Finding what a binder needs against a bacteriophage head-tail adaptor

The target is a bacteriophage head-tail adaptor from Eubacteriales, and the binder is an antibody Fv with a heavy and a light chain, each numbered sequentially.

Target sequence: MDRSEIAVLIGKTYKEDAIGQRIASETKREVFCSIGSISGSEKLEAGRNGITAEYKLSMFQPDYQGEEIVEIAGRRYAVYRTYQARNDTMELYLEVKAGA

Starting antibody, heavy and light chains: VH: DVQLQESGPSLVKPSQTLSLTCSVTGDSITGRIWSWIRKFPGNRLEYMGYVDSRGKTYYNPSLKSRISITRDTSKNQYYLDLNSVTTEDTATYYCANLLGDYWGQGTLVTVSA VL: DIVLTQSPATLSVTPGNSVSLSCRASQSVNIYLHWYQQKSHESPRLLIKFATQRLSGIPSRFSGSGSGTDFTLSINSVETEDFGMYFCQQLSSRPYTFGGGTKLEIK

Folding the sequences together gives this model.
């Protein structure tokens, strides 16, 4: 099954500068995925916890490195939970990220 | 910042293999989907193919039996091989990431006897 | 293959005037359409991603609109550095084809 949609996984790395301070920078990893709707029951359960569930993203599980922010079509979403499904698939459940 | 640079011969004879290198600095090549694109005389752009973060490739069917895209993660480089070239393969060749926010400067390759 | 038809092929404009460039797809590409500028002897420069999203560093006089099959790049008050080629590219379906381009030139 072709995962033909494109997402950018946003992670962080840390390096020390010349005086030993940690400096954070973003890492960006482009992956193919499929984007799907959130079930009604998932939306209700997320909503009870103050989460506005927007998308379910399915990707090849070995490519996922635990990133907490996903960019889809130029917009950023937060991963509020994950689920390791069958067939080497990782499902990322995405909420609307307030602000930038 | 991410930077890309194409390198390779500027002149290739018909029937030979055109081989180009894209050197990437400022990011690991395993984190993005990397493309080859060419621009013909007359300003027509053609998407040639990509190699993804897993090393899987896609090739434009117009080029299917002639094109190969490979990478060397230890050198942070990816490559284009185009076999059995003709004068119609004369173009400026670009490397770029799939989403198009980073491009190399381009390299003109002329195919002539 | 999805065909992108750009019109007009050439657009002559006096600096200070506004223009619109058209890109039409042979089938829906949703919002997966990018606009590039390419000046002589330079590589393409991404201006607008996903039909409407201007990249950081791109002047606000550039804007994109449309979805599906009909897309427009608008340049408000054209400046002399804006002359050159403009291309659209779709990223909905492989191969990720480009339009034939619009040449923006001084009138």
């Amino acid at each position: 099954m072709d995962r033909s949609e494109i997402a950018v996984l946003i992670g962080k790395t840390y390096k020390e500068d010349a005086i030993g301070q940690r400096i954070a920078s973003e890492t960006k990893r482009e992956v193919f995925c499929s984007i799907g709707s959130i079930s009604g029951s998932e939306k209700l359960e997320a909503g009870r916890n103050g989460i506005t569930a927007e998308y379910k993203l399915s990707m090849f599980q070995p490519d996922y490195q635990g990133e907490e922010i996903v960019e889809i079509a130029g917009r950023r979403y937060a991963v509020y939970r994950t689920y390791q499904a069958r067939n080497d698939t990782m499902e990322l459940y995405l909420e609307v990220k307030a602000g930038a | 910042d991410v930077q890309l640079q194409e390198s390779g011969p500027s002149l290739v004879k018909p029937s030979q293999t055109l081989s180009l290198t894209c050197s990437v600095t400022g990011d690991s090549i395993t984190g993005r989907i990397w493309s080859w694109i060419r621009k013909f005389p007359g300003n027509r752009l053609e998407y040639m193919g990509y190699v993804d973060s897993r090393g899987k490739t896609y090739y434009n069917p117009s080029l299917k039996s002639r094109i190969s895209i490979t990478r060397d993660t230890s050198k942070n480089q990816y490559y284009l091989d185009l076999n059995s070239v003709t004068t119609e393969d004369t173009a400026t060749y670009y490397c770029a990431n799939l989403l198009g926010d980073y491009w190399g400067q381009g390299t003109l390759v002329t195919v002539s006897a | 293959d999805i065909v992108l038809t750009q019109s007009p092929a050439t657009l002559s404009v006096t600096p200070g005037n506004s223009v619109s460039l058209s890109c039409r797809a042979s089938q829906s590409v949703n919002i997966y359409l990018h606009w590039y500028q390419q000046k002589s002897h330079e590589s393409p420069r991404l201006l607008i991603k996903f039909a409407t999203q201007r990249l950081s560093g791109i002047p606000s006089r550039f804007s994109g609109s449309g979805s599906g099959t009909d897309f427009t790049l608008s340049i408000n008050s054209v400046e002399t550095e804006d002359f050159g080629m403009y291309f659209c590219q779709q990223l909905s379906s492989r191969p990720y084809t480009f339009g034939g381009g619009t040449k923006l030139e001084i009138k």

Structures and outcomes alike are computed, not measured: each change in binding reflects how a structure prediction model rates that mutant's interface.

What is the predicted binding outcome of heavy S53→Y?

A reduction, so the best design so far is still the starting antibody. S53 sits in CDR-H2 and makes only slight contact with target E30 and D63. Y53 reaches more of the target: it lies against V31 and D63, and its side chain hydrogen-bonds to the backbone of F32. On paper that looks like a gain, and the contacts do not explain why the prediction goes down.

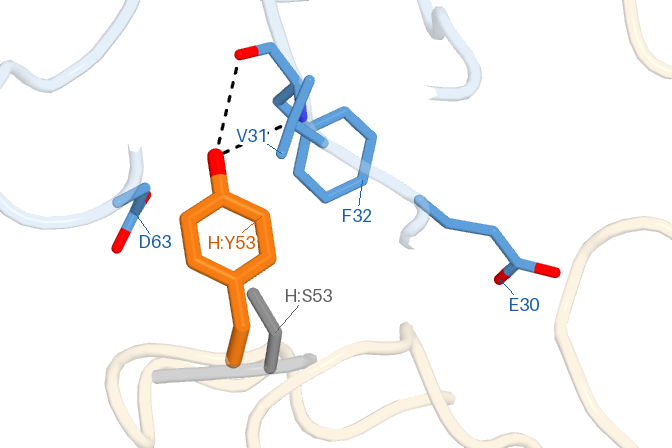
Heavy S53→Y in close-up, old side chain gray and new one orange, with target E30, V31, F32 and D63 in blue. Each close-up shows one of several predicted models, with close polar atoms joined by dashes; a bond that most other predictions lack is treated as absent in the text.

What verdict would you give heavy L98→F for binding the target?

Unfavourable; predicted binding goes down, and L98 stays. This CDR-H3 leucine nestles against target I6 and F32. The phenylalanine keeps the I6 contact but loses the one with F32. Both side chains are hydrophobic, so the likely difference is size: the bulkier ring may fit this spot less well.

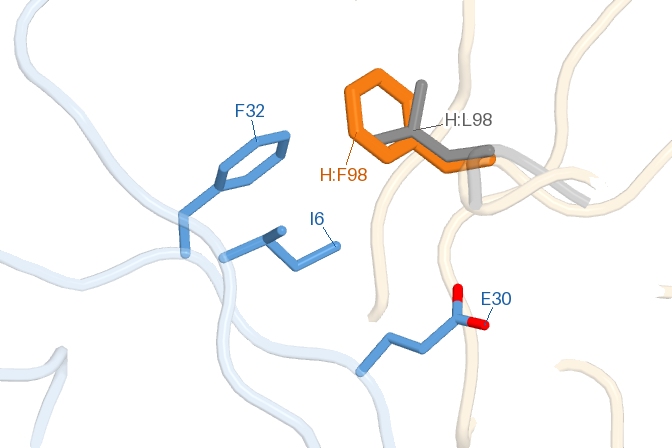
Heavy L98→F in close-up, with target I6, E30 and F32 drawn.

When you have a moment, how does the mutant carrying heavy G31→A, heavy R32→A and light Q53→T compare with the best design so far in predicted affinity?

It falls far short, and none of the three mutations is kept. In CDR-H1, G31 pairs backbone to backbone with target E30, while R32 forms a salt bridge with the same glutamate. In CDR-L2, Q53 hydrogen-bonds through its side chain to the backbone of A73 and touches G74. The model finds no trustworthy placement for the mutant, so its new contacts cannot be read. Losing the positive charge of R32 opposite E30 is a plausible cause, but the three mutations came together and the blame cannot be divided.

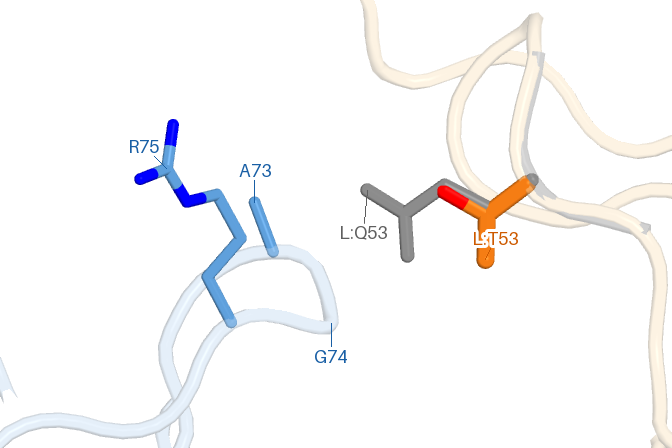
Light Q53→T in close-up, laid onto the earlier design's pose, with target A73, G74 and R75 drawn.

Classify the effect of heavy G31→R on predicted interface affinity: enhancing, neutral or detrimental?

Detrimental, and strongly so; G31 remains. The glycine contributes a backbone-backbone hydrogen bond with target E30 and has no side chain to offer. With arginine in its place, the predicted complex loses its dependable arrangement. Target K28 and R29 are close by, so a likely problem is one more positive charge beside two others.

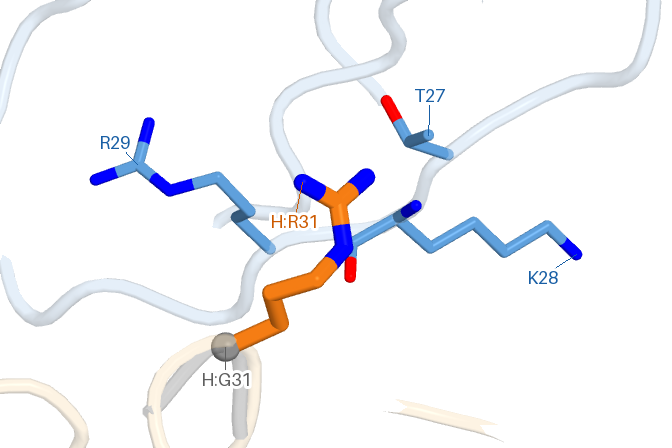
Heavy G31→R in close-up, laid onto the earlier design's pose, with target T27, K28 and R29 drawn.

If heavy G31→L, light F50→Y and light Y96→H were the only differences from the best design so far, would predicted binding remain the same?

Yes, about the same, so the set is not adopted. L31 keeps the backbone pairing with target E30 and adds contact with R29. In CDR-L2, Y50 still covers A73 and G74, as F50 did. In CDR-L3, Y96 had a slight touch on F32, and H96 has no steady contact. Elsewhere, light K49 gains a salt bridge with E71, while light Q53 loses its contact with G74. Gains and losses may simply cancel.

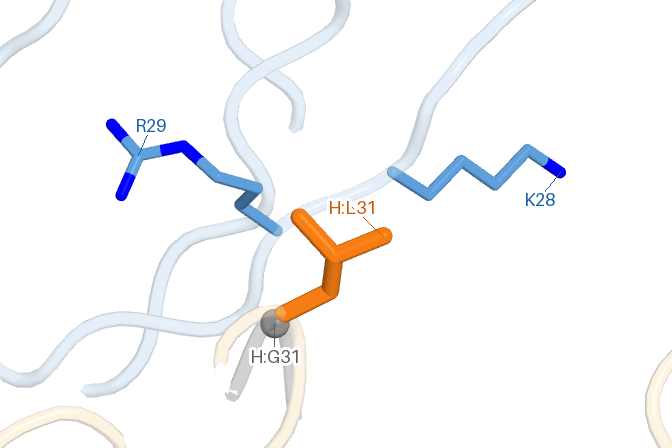
Heavy G31→L in close-up, with target K28 and R29 drawn.

How would heavy G31→I change the predicted interaction with the target?

It would weaken it greatly, and G31 stays once more. The starting point is the same glycine, joined to target E30 through its backbone. With isoleucine there, the model cannot settle on a reliable pose, so no replacement contacts can be described. Isoleucine is as greasy as leucine but branches right beside the backbone, and that bulk may be what this position accepts poorly.

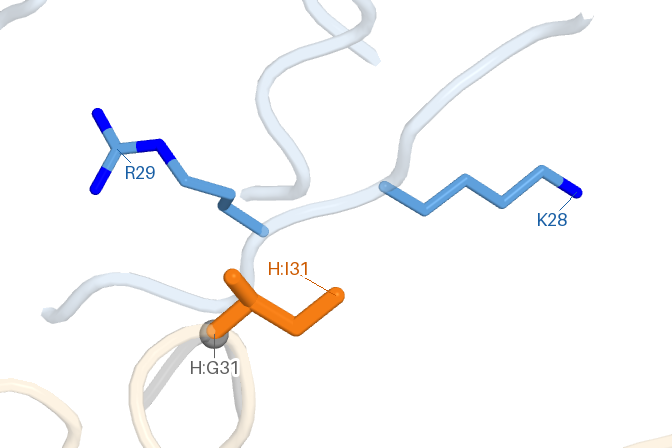
Heavy G31→I in close-up, with target K28 and R29 drawn.

What is the predicted binding outcome of heavy Y50→K?

A large reduction, so Y50 is retained. This CDR-H2 tyrosine lays its ring against target F32. With lysine, the model no longer gives a binding arrangement worth trusting. The likely reason is chemical mismatch: a flexible, charged side chain is a poor substitute for an aromatic one facing a phenylalanine.

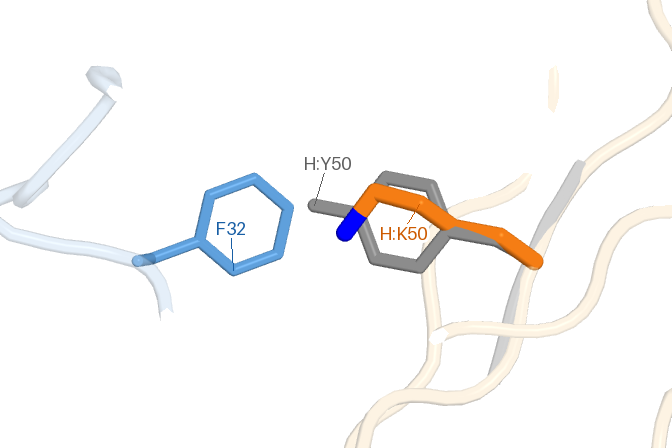
Heavy Y50→K in close-up, laid onto the earlier design's pose, with target F32 drawn.

What verdict would you give heavy L99→N for binding the target?

Unfavourable; predicted binding drops sharply, and L99 is kept. In CDR-H3, L99 sits against target I6 and E30. The asparagine mutant has no convincing predicted pose. Asparagine is similar in size to leucine but polar, so it probably gives up the hydrophobic contact with I6 without an equal return.

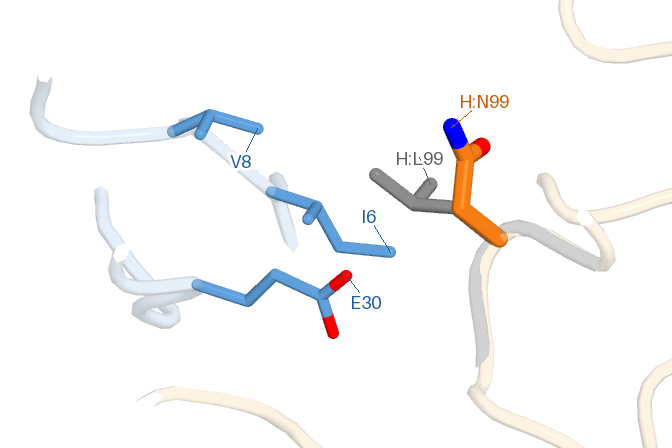
Heavy L99→N in close-up, laid onto the earlier design's pose, with target I6, V8 and E30 drawn.

When you have a moment, how does the heavy D52→E mutant compare with the best design so far in its predicted affinity for the target?

It matches it closely, so there is no reason to replace D52. This CDR-H2 residue rests against target F32, and E52 does the same. The two side chains carry the same negative charge and differ only slightly in length, which fits the flat result.

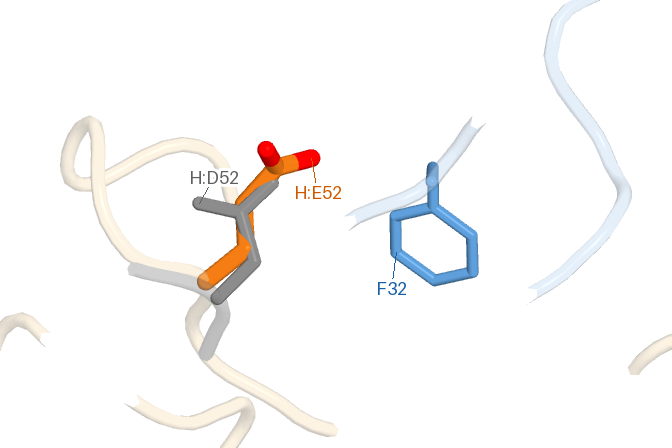
Heavy D52→E in close-up, with target F32 drawn.

Classify the joint effect of heavy G31→F, heavy Y50→L and light Y32→H on predicted interface affinity: enhancing, neutral or detrimental?

Enhancing; all three mutations are carried forward in a new best design so far. F31 keeps the backbone pairing with target E30 and places its ring against R29, where glycine had nothing. L50 still covers F32, as Y50 did. In CDR-L1, H32 makes the same slight contact with A73 as the tyrosine before it. The added contact at R29 is the clearest visible gain and may help, but the mutations were not separated, so none can claim the credit.

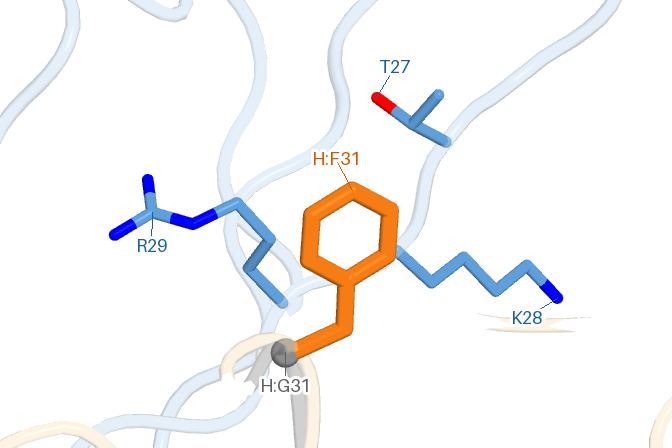
Heavy G31→F in close-up, with target T27, K28 and R29 drawn.

If heavy L98→V were the only difference from the best design so far, would predicted binding remain the same?

No, it would increase, and V98 joins the best design so far. The smaller valine keeps contact with target I6 but gives up F32. At the same time, heavy D101 no longer sits close to E30, a neighbour of like charge. Relief of that repulsion may outweigh the lost contact.

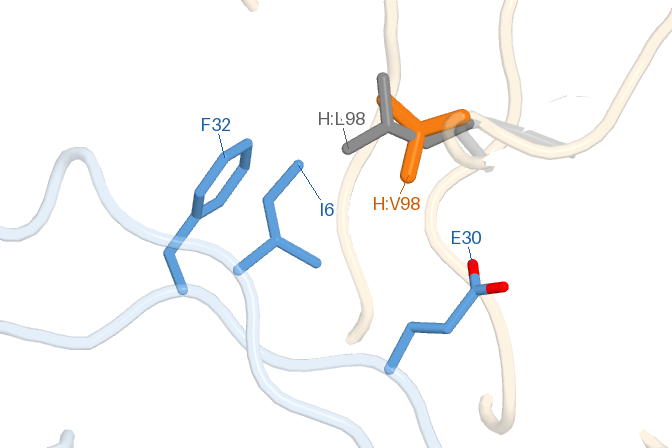
Heavy L98→V in close-up, with target I6, E30 and F32 drawn.

How would light F50→L change the predicted interaction with the target?

It would weaken it greatly, so F50 stays. The phenylalanine in CDR-L2 spreads over target A73 and G74; the leucine reaches only A73. Heavy D101 also returns to the neighbourhood of E30, negative beside negative. The main loss is probably the broad, flat ring, which a smaller side chain without one cannot replace.

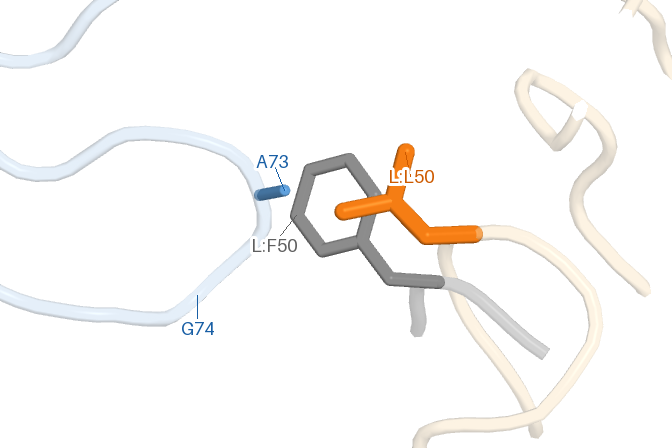
Light F50→L in close-up, with target A73 and G74 drawn.

What is the predicted binding outcome of combining heavy F31→V, heavy L50→F and heavy L99→G?

A large reduction; none of the three is kept. V31 preserves both the contact with target R29 and the backbone pairing with E30, and F50 still covers F32. The visible loss is at position 99, where glycine drops the I6 contact and only grazes E30. Heavy R54 also moves away from R3, which should ease a like-charge clash. The missing side chain at 99 is therefore the likeliest culprit, though the set does not prove it.

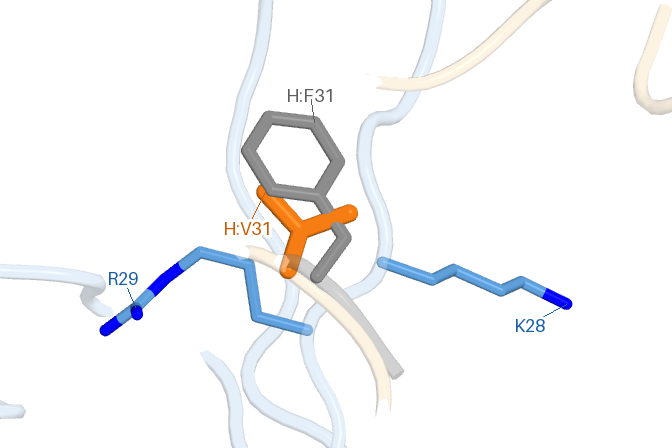
Heavy F31→V in close-up, with target K28 and R29 drawn.

What verdict would you give the combination of heavy F31→I, heavy I33→T and light Q53→R for binding the target?

Unfavourable; predicted binding falls heavily, and the best design so far is unchanged. F31 touches target R29 and pairs with E30 through its backbone. I33 also makes a backbone hydrogen bond to E30, while its side chain lies against E30, V31 and F32. Light Q53 holds the backbone of A73 through its side chain. The mutant has no dependable pose in which to look for these contacts. Threonine is smaller and more polar than isoleucine, which may hurt at 33, but the three effects cannot be separated.

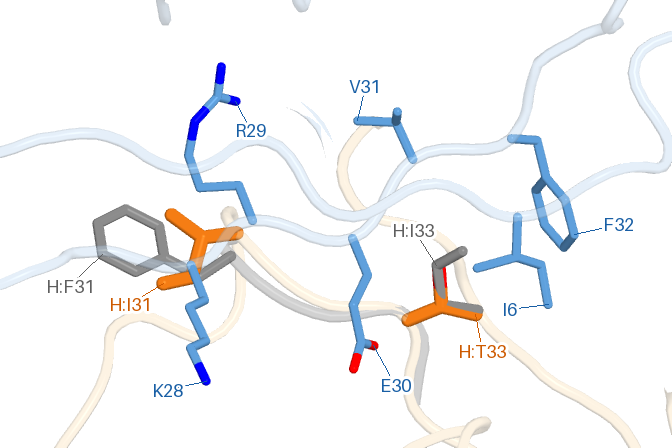
Heavy I33→T and F31→I in close-up, laid onto the earlier design's pose, with target I6, K28, R29, E30, V31 and F32 drawn.

When you have a moment, how does the mutant with heavy D27→G, heavy R32→H and heavy L99→W compare with the best design so far in predicted affinity?

It falls far short, and all three mutations are dropped. D27, in CDR-H1, has a slight contact with target K28 that glycine loses. H32 still touches and hydrogen-bonds to E30, but the salt bridge made by R32 is gone. W99 retains the contacts with I6 and E30, and heavy I33 gains one with I6. The weaker charge pairing at E30 is a reasonable suspect, not an isolated cause.

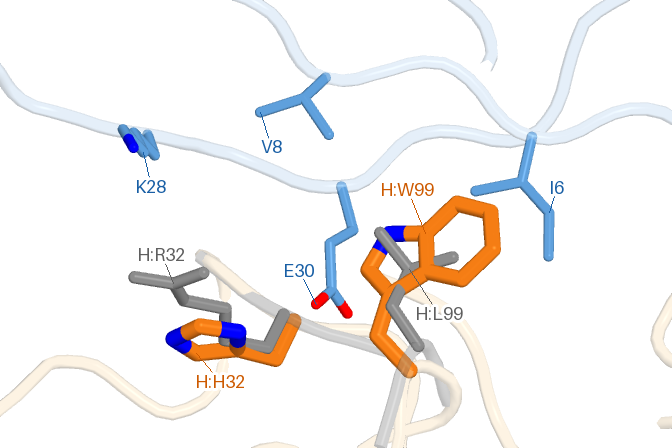
Heavy L99→W and R32→H in close-up, with target I6, V8, K28 and E30 drawn.

Classify the joint effect of heavy R54→I, heavy L99→M and light I31→T on predicted interface affinity: enhancing, neutral or detrimental?

Neutral, so the set is not taken up. In CDR-H2, R54 lies against target F60 but sits near R3, another positive charge; I54 avoids that and touches F60 and D63. M99 keeps E30 but loses I6. In CDR-L1, T31 makes the same faint contact with A73 as I31. Elsewhere, light H32 gains a hydrogen bond to E5 and light Q53 a contact with G74, while heavy D101 again comes close to E30. These changes plausibly balance out.

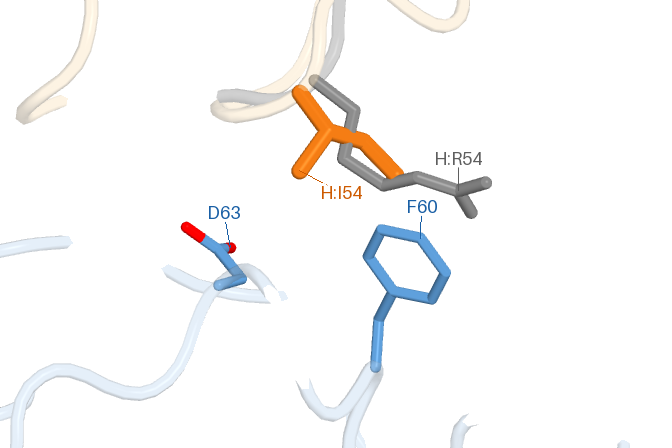
Heavy R54→I in close-up, with target F60 and D63 drawn.

If heavy D52→Y, heavy N97→Q and light Y96→L were the only differences from the best design so far, would predicted binding remain the same?

No, it would decrease greatly, and none of them is kept. Y52 still rests against target F32. In CDR-H3, Q97 keeps the hydrogen bond to E30 made by N97 and adds further contact with it. Light L96 loses the slight touches Y96 had on S4, I6 and F32, and heavy R54 is no longer close to R3. Those small losses do not account for so large a drop, and the contacts leave it unexplained.

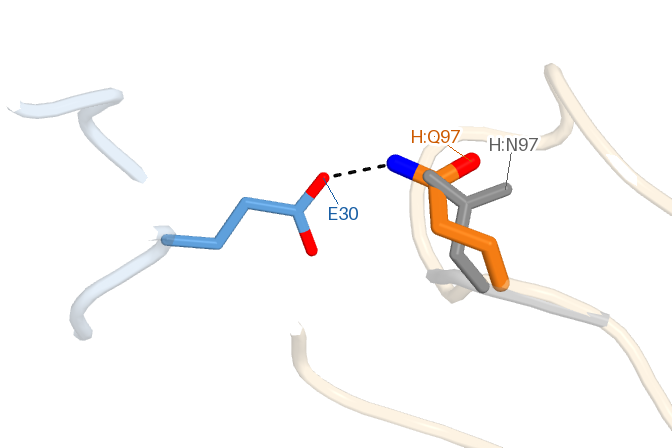
Heavy N97→Q in close-up, with target E30 drawn.

The overall best design therefore carries heavy G31→F, Y50→L and L98→V with light Y32→H, and its predicted binding is far better than that of the starting antibody.

Final antibody, heavy and light chains: VH: DVQLQESGPSLVKPSQTLSLTCSVTGDSITFRIWSWIRKFPGNRLEYMGLVDSRGKTYYNPSLKSRISITRDTSKNQYYLDLNSVTTEDTATYYCANVLGDYWGQGTLVTVSA VL: DIVLTQSPATLSVTPGNSVSLSCRASQSVNIHLHWYQQKSHESPRLLIKFATQRLSGIPSRFSGSGSGTDFTLSINSVETEDFGMYFCQQLSSRPYTFGGGTKLEIK

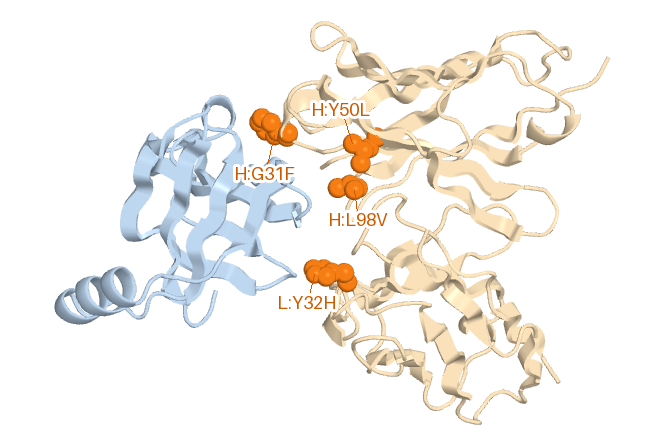
The whole final complex, target pale blue and binder pale orange, with the side chains that differ from the start as orange spheres.

What does this target want from a binder? The predictions favor a heavy chain centred on target E30. Arginine at heavy 32 supplies the opposite charge, I33 a backbone hydrogen bond and N97 another hydrogen bond. Sets that replaced any of these fared much worse, though never in isolation. At heavy 31, phenylalanine belongs to a winning set and leucine to a neutral one, while arginine and isoleucine each fail alone.

Around target F32 and I6, the predictions favor hydrophobic side chains: leucine at heavy 50, valine at 98 and leucine at 99. Lysine at 50 and asparagine at 99 are poor choices, and phenylalanine at 98 did worse than leucine in the starting antibody. Heavy 52 accepts either acid, and heavy 53 is better left as serine than made tyrosine.

On the light chain, an aromatic ring at 50 suits A73 and G74; leucine does not. Q53 is worth keeping for its hydrogen bond to A73, although its replacements were tested only in company. Above all, avoid adding positive charge beside K28 and R29, and be wary of negative charge close to E30.